The starting design is a nanobody set against a nucleotidyltransferase domain-containing protein from Bacillota. All structures and binding effects described here come from computational prediction, not from experiments.

Target sequence: MPEASSDSRKNNSKARNTDLGEPISSLVHILSQVSEIERVILFGSRARGDHEERSDIDLAVDAPNMEIAKWDETCLLMAENSKTLLAIDLIWLQRAPNRLVQRIQSEGVIVFERENQSIH

Starting nanobody: QVQLQESGGGLVQAGGSLRLSCAASGRTDGISEVAWFRQTPGKEREFVAAIYLDDGSTLYADSVKGRLTISRGNAKNTVSLQMNVLKPDDTAVYYCAAFRESPYSAWLYWGQGTQVTVSS

Predicted starting complex, target first:
């Protein structure tokens, strides 16, 4: 169950994330605070539903305007604020090989999407 | 594909020393950074120290500067944390973390943790 913070500004993009559960919900929340990130996509065994309790957490980040320095900062932010000991695989969608992007698009579940009325 | 195992924790008197070790196994090529974090019950995990494996540069939290030293271990694929002049406030579970990176991905692995208890 999501616990949208009562003092969060209006992060309306979290409404569809209510079913994720921990630790994924907390990780997605961290990524949602990075303004350059437009979407977060869960993929791999957890998106397919064939994962084990100790399976990695595979997340892809859609951030077309992000610079490399910000990507590095985001990776560190995840490590510093993660509440899980599970391995986390974080993919920058714009830099990933085409076959991996296609796999993510075919099996992935969008777990955060930034609300934007002018750019889509 | 990377397993991390911490060792060297235990009970020590204030002012004493301990040496923690983190051993990596599995797909250890491509690990770019190893870090230590610590956590006390009811608090968030706190960064302690990191070492970059390409050039050996290090980073320390302010709370531990001058007392803790991170370095490569003597055994292959190990990193050590030398802890001197220990204080009761250093009591925590210490976790090793490893970052494995490529231009489009970051993969974060955690060890299981080792308890350090500093008595006064």
């Amino acid at each position: 169950m999501p616990e949208a913070s009562s003092d969060s500004r209006k992060n309306n993009s979290k409404a569809r994330n209510t079913d994720l559960g921990e630790p994924i919900s907390s990780l997605v929340h961290i990524l949602s605070q990075v303004s350059e990130i437009e979407r977060v996509i869960l993929f791999g065994s957890r998106a397919r539903g064939d994962h084990e309790e100790r399976s990695d957490i595979d997340l892809a980040v859609d951030a077309p305007n992000m610079e490399i320095a910000k990507w590095d900062e985001t990776c560190l932010l995840m490590a510093e604020n993660s509440k899980t000991l599970l391995a986390i695989d974080l993919i920058w969608l714009q830099r990933a090989p085409n076959r991996l992007v296609q796999r993510i698009q075919s099996e992935g579940v969008i777990v955060f999407e930034r609300e934007n009325q002018s750019i889509h | 594909q990377v397993q991390l195992q911490e060792s060297g924790g235990g009970l020590v008197q204030a002012g004493g020393s301990l040496r923690l070790s983190c051993a990596a196994s599995g797909r250890t090529d491509g690990i770019s950074e190893v870090a230590w974090f610590r956590q006390t019950p009811g608090k968030e995990r706190e960064f302690v120290a990191a070492i970059y494996l390409d050039d050996g540069s290090t980073l320390y939290a302010d709370s531990v500067k001058g007392r803790l030293t991170i370095s490569r271990g003597n055994a292959k694929n190990t990193v050590s944390l030398q802890m001197n002049v220990l204080k009761p406030d250093d009591t925590a579970v210490y976790y090793c973390a490893a970052f494995r990176e490529s231009p489009y991905s970051a993969w974060l692995y955690w060890g299981q943790g080792t308890q350090v208890t500093v008595s006064s």

Residues are numbered sequentially along each chain, without an antibody numbering scheme. The binder's CDR3 loop runs along a target strand, with Tyr104, Ala106 and Leu108 pairing backbone to backbone with target Trp92, Leu90 and Ile88, respectively. CDR3 also meets a neighboring helix at Cys75 and Ala79. From the binder's framework, Phe37, Tyr95 and Trp110 cover target Ala79, Glu80 and Leu85 between them, while Arg45 hydrogen-bonds to the backbone of target Ser82.

Each round mutates the parent, meaning the best design so far.

## Round 1: L108E and Y109G

Benchmarked against the parent, the L108E/Y109G variant ranks lower for predicted binding. In the parent, Leu108 rests against target Ala79 and Ile88, and Tyr109 against Ala87. The variant has no reliable pose. Adding charge at a nonpolar site and removing a ring could both contribute.

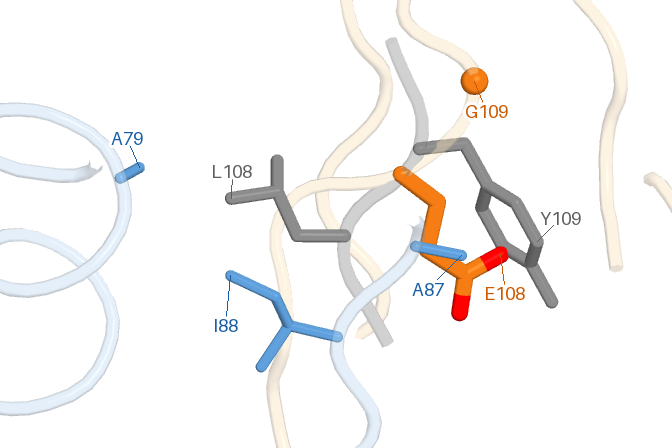
L108E and Y109G overlaid on the parent's pose near target Ala79, Ala87 and Ile88, with old side chains gray, new ones orange and target residues blue. In every panel, a dashed line is a polar contact in that particular model; the text follows the consensus of the predictions, so the two can differ.

## Round 2: S105T and L108S

The S105T/L108S variant is predicted to lose much of its affinity. Binder Ser105 only grazes target Trp71 and the strand, whereas Leu108 supplies hydrophobic contact that a small, polar serine is unlikely to replace. That makes L108S the likelier cause, though the variant cannot be placed with confidence and neither change is isolated.

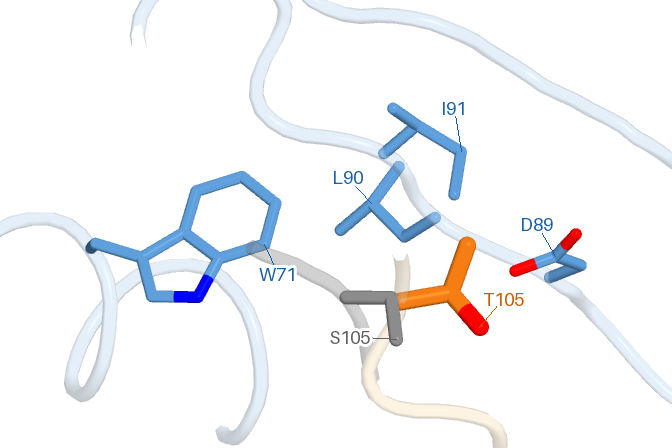
S105T overlaid on the parent's pose beside target Trp71, Asp89, Leu90 and Ile91.

## Round 3: Y104D and L108F

Here Y104D and L108F are examined, and predicted binding is greatly diminished. The parent's Tyr104 lies against target Ile91, Arg95, Ala96, Pro97 and Leu100, a largely nonpolar patch that aspartate would cover poorly. Phenylalanine may also crowd the leucine's site. No dependable pose emerges to separate these explanations.

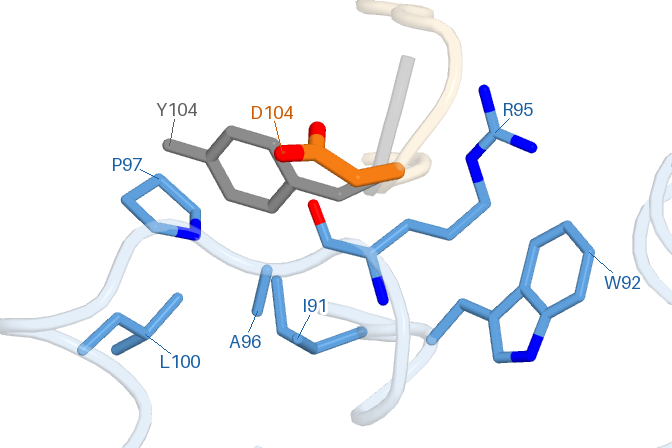
Y104D with target Ile91, Trp92, Arg95, Ala96, Pro97 and Leu100.

## Round 4: L108E

What L108E does to modelled binding is weaken it sharply, leaving no trustworthy pose. Burying a carboxylate against target Ala79 and Ile88 probably costs hydration with little in return. The contacts do not explain why the drop is milder when Y109G accompanies it.

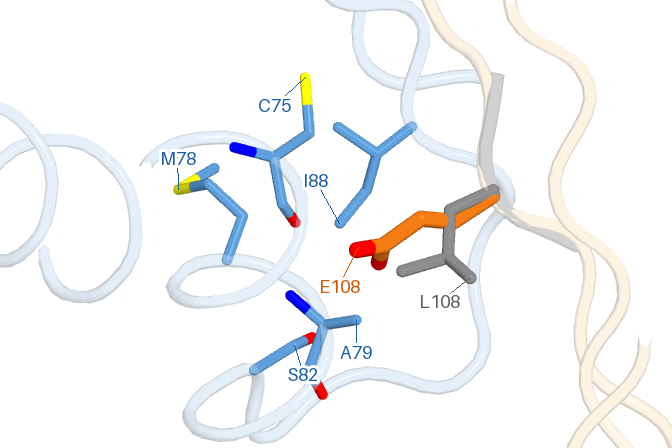
L108E overlaid on the parent's pose among target Cys75, Met78, Ala79, Ser82 and Ile88.

## Round 5: W107S

Predicted binding with W107S improves greatly. Binder Trp107 lies against two acidic target residues, Asp56 and Asp89; serine gives up that packing and hydrogen-bonds to Asp89. A small hydroxyl group seems to suit this polar spot better than a bulky indole, even though binder Ala106 loses touch with target Cys75. This variant becomes the parent.

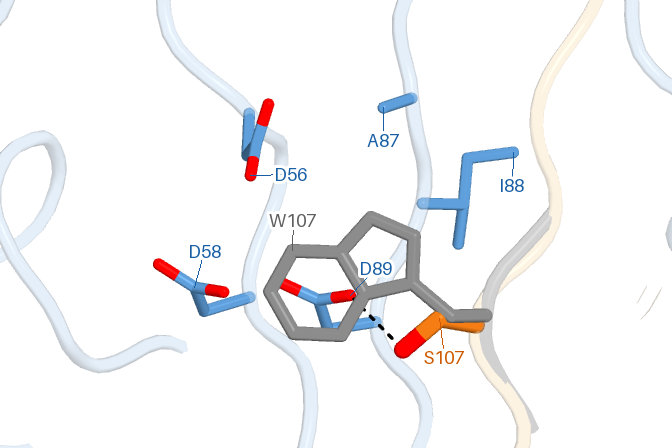
W107S near target Asp56, Asp58, Ala87, Ile88 and Asp89.

## Round 6: P103I and Y109H

Against the new parent, the P103I/Y109H variant ranks lower for predicted binding. Like the proline it replaces, Ile103 only brushes the target, and His109 keeps little of the tyrosine's contact with target Ala87. Binder Ser107 still touches target Asp89 but loses its hydrogen bond. These losses plausibly outweigh the restored contact between binder Ala106 and target Cys75.

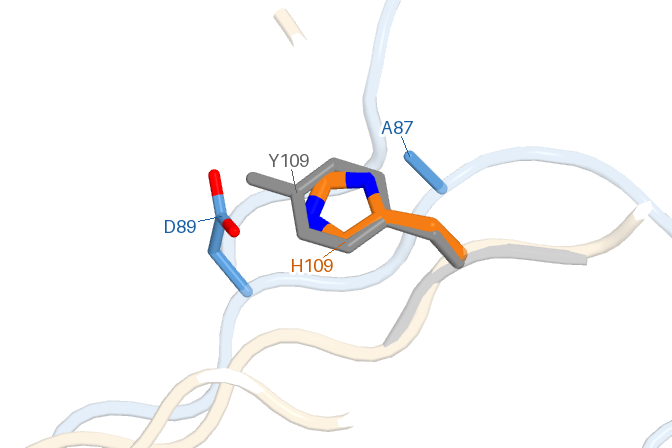
Y109H beside target Ala87 and Asp89.

## Round 7: P103D and L108I

The P103D/L108I variant gains predicted affinity. Where Pro103 hardly reaches target Arg95, Asp103 hydrogen-bonds to it through the binder's backbone. Ile108 keeps the packing on target Ala79 and the backbone bond to Ile88, although it no longer packs against the latter. Binder Ala106 also regains target Cys75.

Releasing the proline's constraint may help the loop settle, and isoleucine favors strand geometry, but neither mutation can be credited alone. Both join W107S in the parent.

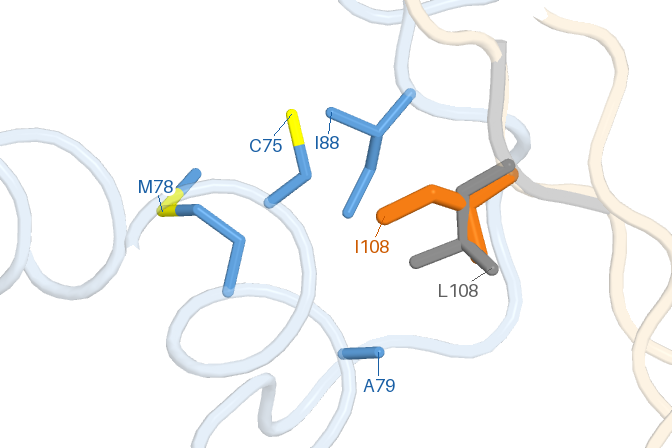
L108I among target Cys75, Met78, Ala79 and Ile88.

## Round 8: F99E and Y104K

Here F99E and Y104K are examined; computed binding falls steeply. Charged side chains replace the rings that cover target Ala79 and the patch around Pro97, and the variant's placement becomes uncertain. Either loss of nonpolar contact could be responsible, and lysine might also be repelled by target Arg95.

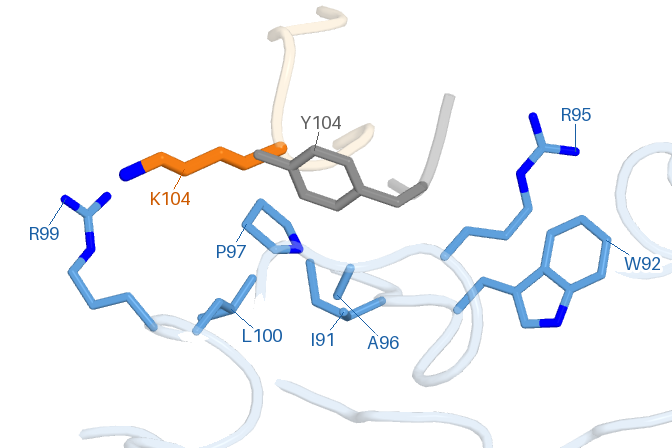
Y104K overlaid on the parent's pose near target Ile91, Trp92, Arg95, Pro97, Arg99 and Leu100.

## Round 9: F99W

What F99W does to predicted binding is weaken it. Tryptophan sits on target Ala79 just as phenylalanine does and finds no new partner. The larger ring may fit less comfortably against the helix, but the contacts show no clear cause.

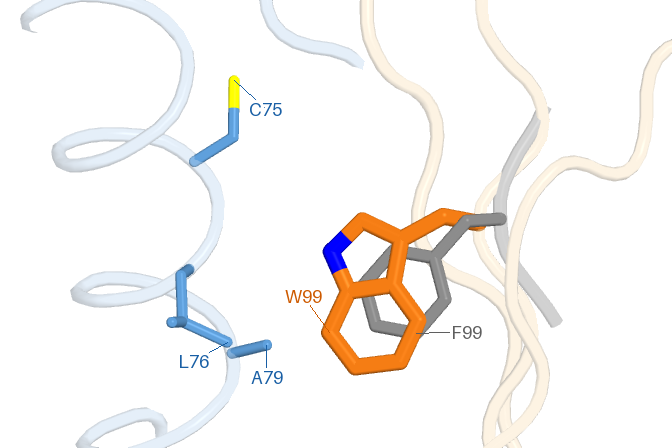
F99W beside target Cys75, Leu76 and Ala79.

## Round 10: I108W

Modelled binding with I108W worsens markedly, and the binder adopts a different pose. Ile108's contacts with target Ala79 and Ile88 are gone. Trp108 instead lies against target Pro97 and hydrogen-bonds to the backbone of Arg95. The indole is presumably too large for the original site between helix and strand.

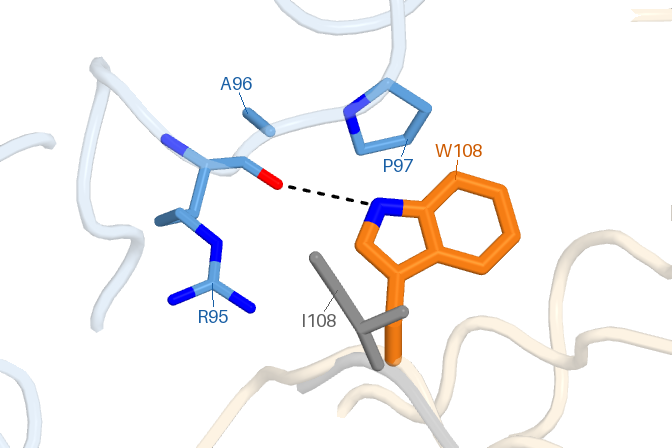
I108W near target Arg95, Ala96 and Pro97, with the parent overlaid on the new pose.

## Round 11: E33Q and Y52I

Benchmarked against the parent, the E33Q/Y52I variant ranks about equally for predicted binding. Neither binder position, 33 in CDR1 or 52 in CDR2, touches the target consistently before or after mutation, which fits the neutral result. The parent is retained.

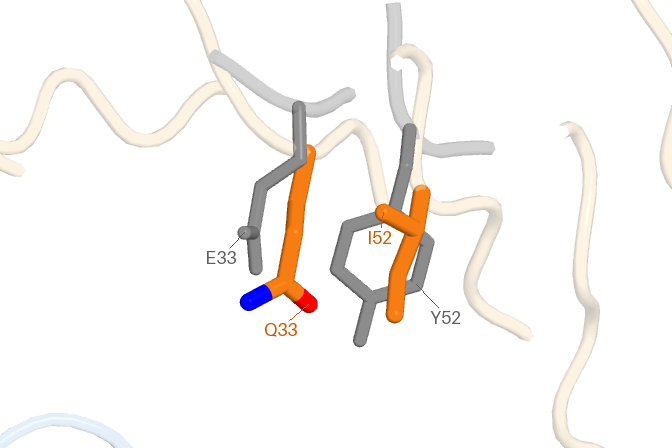
E33Q and Y52I, with no target residue close enough to draw.

## Round 12: Y104D and Y109F

The Y104D/Y109F variant suffers a large loss of predicted affinity and has no well-defined pose. Phenylalanine preserves the ring that meets target Ala87 in the parent, removing only a hydroxyl. Aspartate removes the whole ring from the patch around target Pro97, making it the stronger suspect.

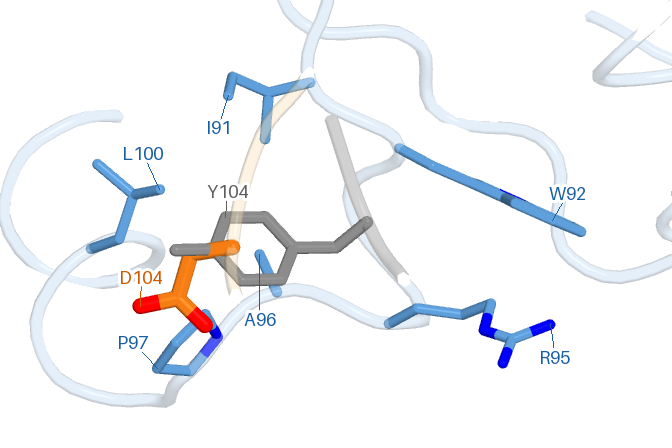
Y104D overlaid on the parent's pose by target Ile91, Trp92, Arg95, Ala96, Pro97 and Leu100.

## Round 13: Y104R and S105A

Here Y104R and S105A are examined, and expected binding is much diminished, with no reliable placement. Binder Ser105 has only glancing contacts to lose. Arginine is long, but it would bring positive charge near target Arg95 and probably cannot reproduce the tyrosine's fit against Ile91, Pro97 and Leu100.

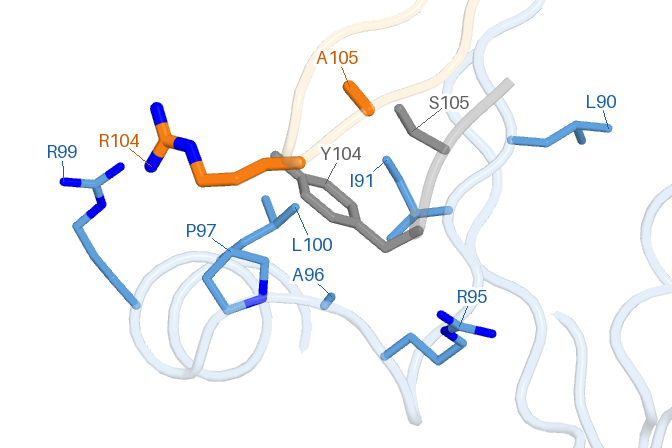
Y104R and S105A overlaid on the parent's pose near target Leu90, Ile91, Arg95, Pro97, Arg99 and Leu100.

## Round 14: S105F and I108M

What S105F and I108M do to predicted binding is weaken it severely. Phenylalanine adds bulk where serine skims target Trp71, Leu90 and Ile91, while flexible methionine replaces the branched isoleucine on Ala79. Either could disturb the strand pairing, but the pose is too uncertain to tell.

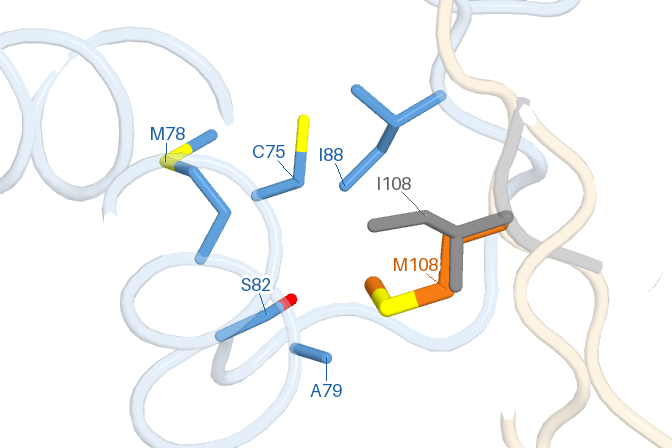
I108M among target Cys75, Met78, Ala79, Ser82 and Ile88.

## Round 15: F99I

Predicted binding with F99I holds roughly level. Isoleucine keeps the contact with target Ala79, so an aromatic ring seems unnecessary here. Binder Ile108 picks up packing on target Met78 and Ile88, but binder Glu101 comes close to the like-charged target Asp72. These effects may cancel, and the parent keeps Phe99.

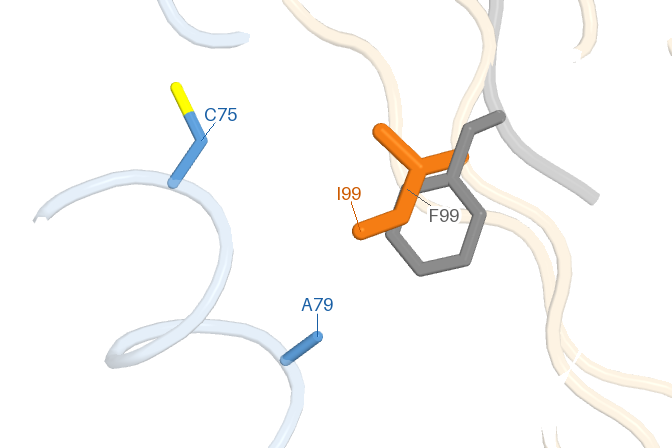
F99I beside target Cys75 and Ala79.

## Round 16: S107K and I108L

Compared with the parent, the S107K/I108L variant ranks lower for predicted binding. Lys107 forms a salt bridge with target Asp56 and lies against Asp89, but the serine's hydrogen bond is lost. Leu108 makes the same contacts as isoleucine. The salt bridge may not repay the cost of ordering and partly dehydrating a lysine, although the return to leucine could also contribute.

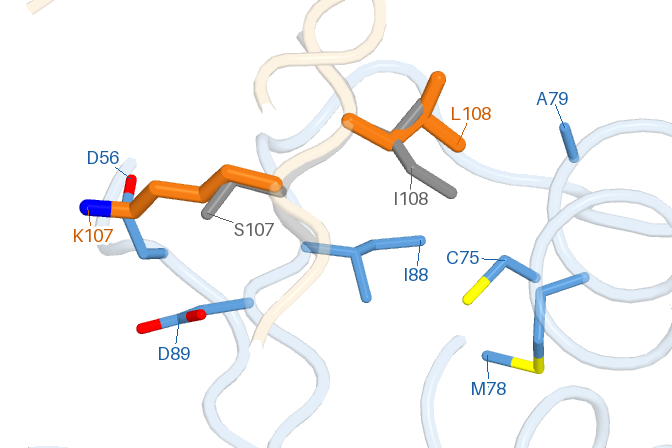
S107K and I108L near target Asp56, Cys75, Met78, Ala79, Ile88 and Asp89.

## Round 17: Y104D

The Y104D variant is predicted to lose affinity heavily and yields no credible pose. This mutation is therefore damaging without any accompanying change. The nearby positive charge of target Arg95 apparently cannot make up for losing the ring that spans Ile91, Ala96, Pro97 and Leu100.

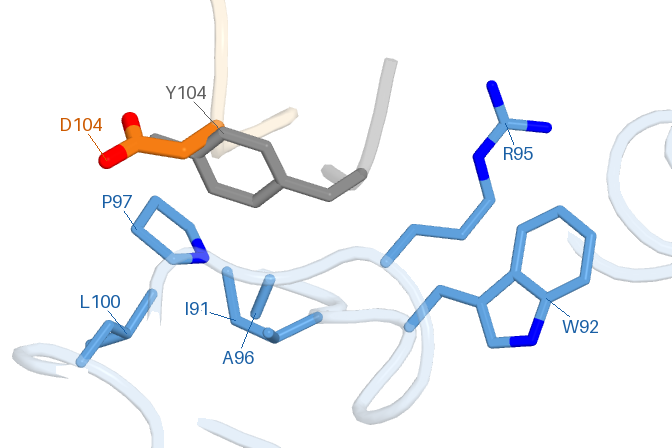
Y104D overlaid on the parent's pose among target Ile91, Trp92, Arg95, Ala96, Pro97 and Leu100.

## Round 18: S105I and A106L

Here S105I and A106L are examined, and modelled binding is diminished. Ile105 packs against target Ile91, which serine only grazes, and Leu106 keeps alanine's contacts with Cys75 and Leu90. Binder Ser102 gains a backbone hydrogen bond to target Trp71, binder Asp103 a salt bridge with Arg95, and binder Ile108 packing on Ile88.

However, binder Tyr104 loses target Ile91, and framework Phe37 loses Ala79 and Glu80. The added bulk seems to shift the binder, trading established contacts for less useful ones.

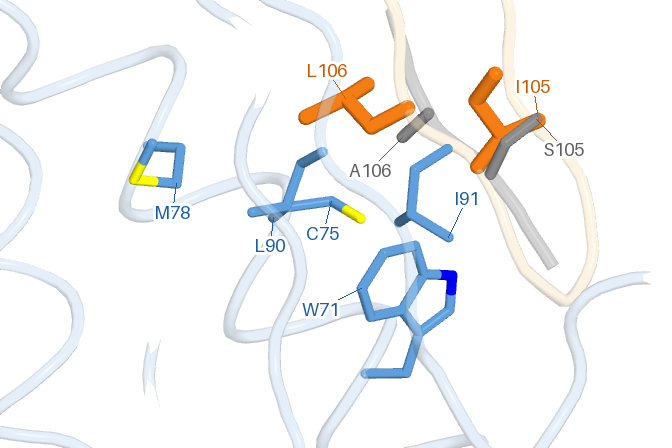
S105I and A106L near target Trp71, Cys75, Met78, Leu90 and Ile91.

## The resulting design

The best design is the parent from round 7, carrying P103D, W107S and L108I. Its predicted binding is far better than that of the start, and its interface is modelled with confidence. In the framework, Gln1 now hydrogen-bonds to target Asp56, and Arg45 to the backbone of target Thr84.

Final nanobody: QVQLQESGGGLVQAGGSLRLSCAASGRTDGISEVAWFRQTPGKEREFVAAIYLDDGSTLYADSVKGRLTISRGNAKNTVSLQMNVLKPDDTAVYYCAAFRESDYSASIYWGQGTQVTVSS

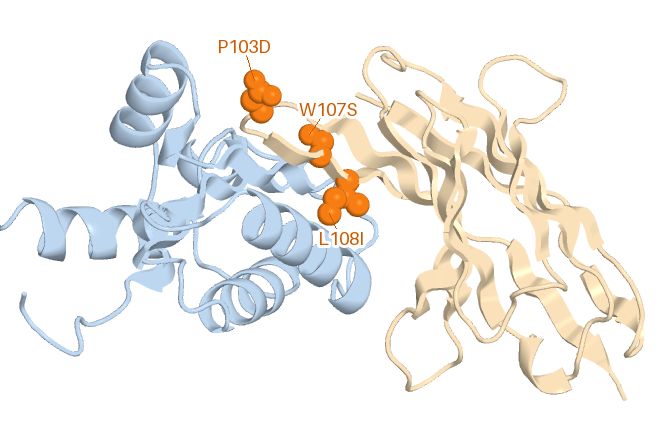
The whole final complex, with the target pale blue, the binder pale orange and side chains that differ from the start as orange spheres.

## What this target favors

The predictions favor a CDR3 that pairs with the target strand through binder positions 104, 106 and 108, supported by framework contacts around target Ala79 and Leu85. Position 104 does best with tyrosine across the patch from target Ile91 to Leu100. Position 108 suits a branched aliphatic residue against target Ala79, with isoleucine in the best design. Position 107 favors a small hydrogen-bond donor for target Asp89, the clearest single gain.

At binder position 99, phenylalanine and isoleucine serve about equally. With less certainty, because they were changed only in pairs, the predictions favor aspartate at 103, small residues at 105 and 106, and tyrosine at 109.

They argue against charge at 104, glutamate at 108, and tryptophan at 99, 107 or 108. Added bulk or a new salt bridge does not by itself raise predicted affinity; the better designs preserve the strand pairing and the nonpolar packing beside it.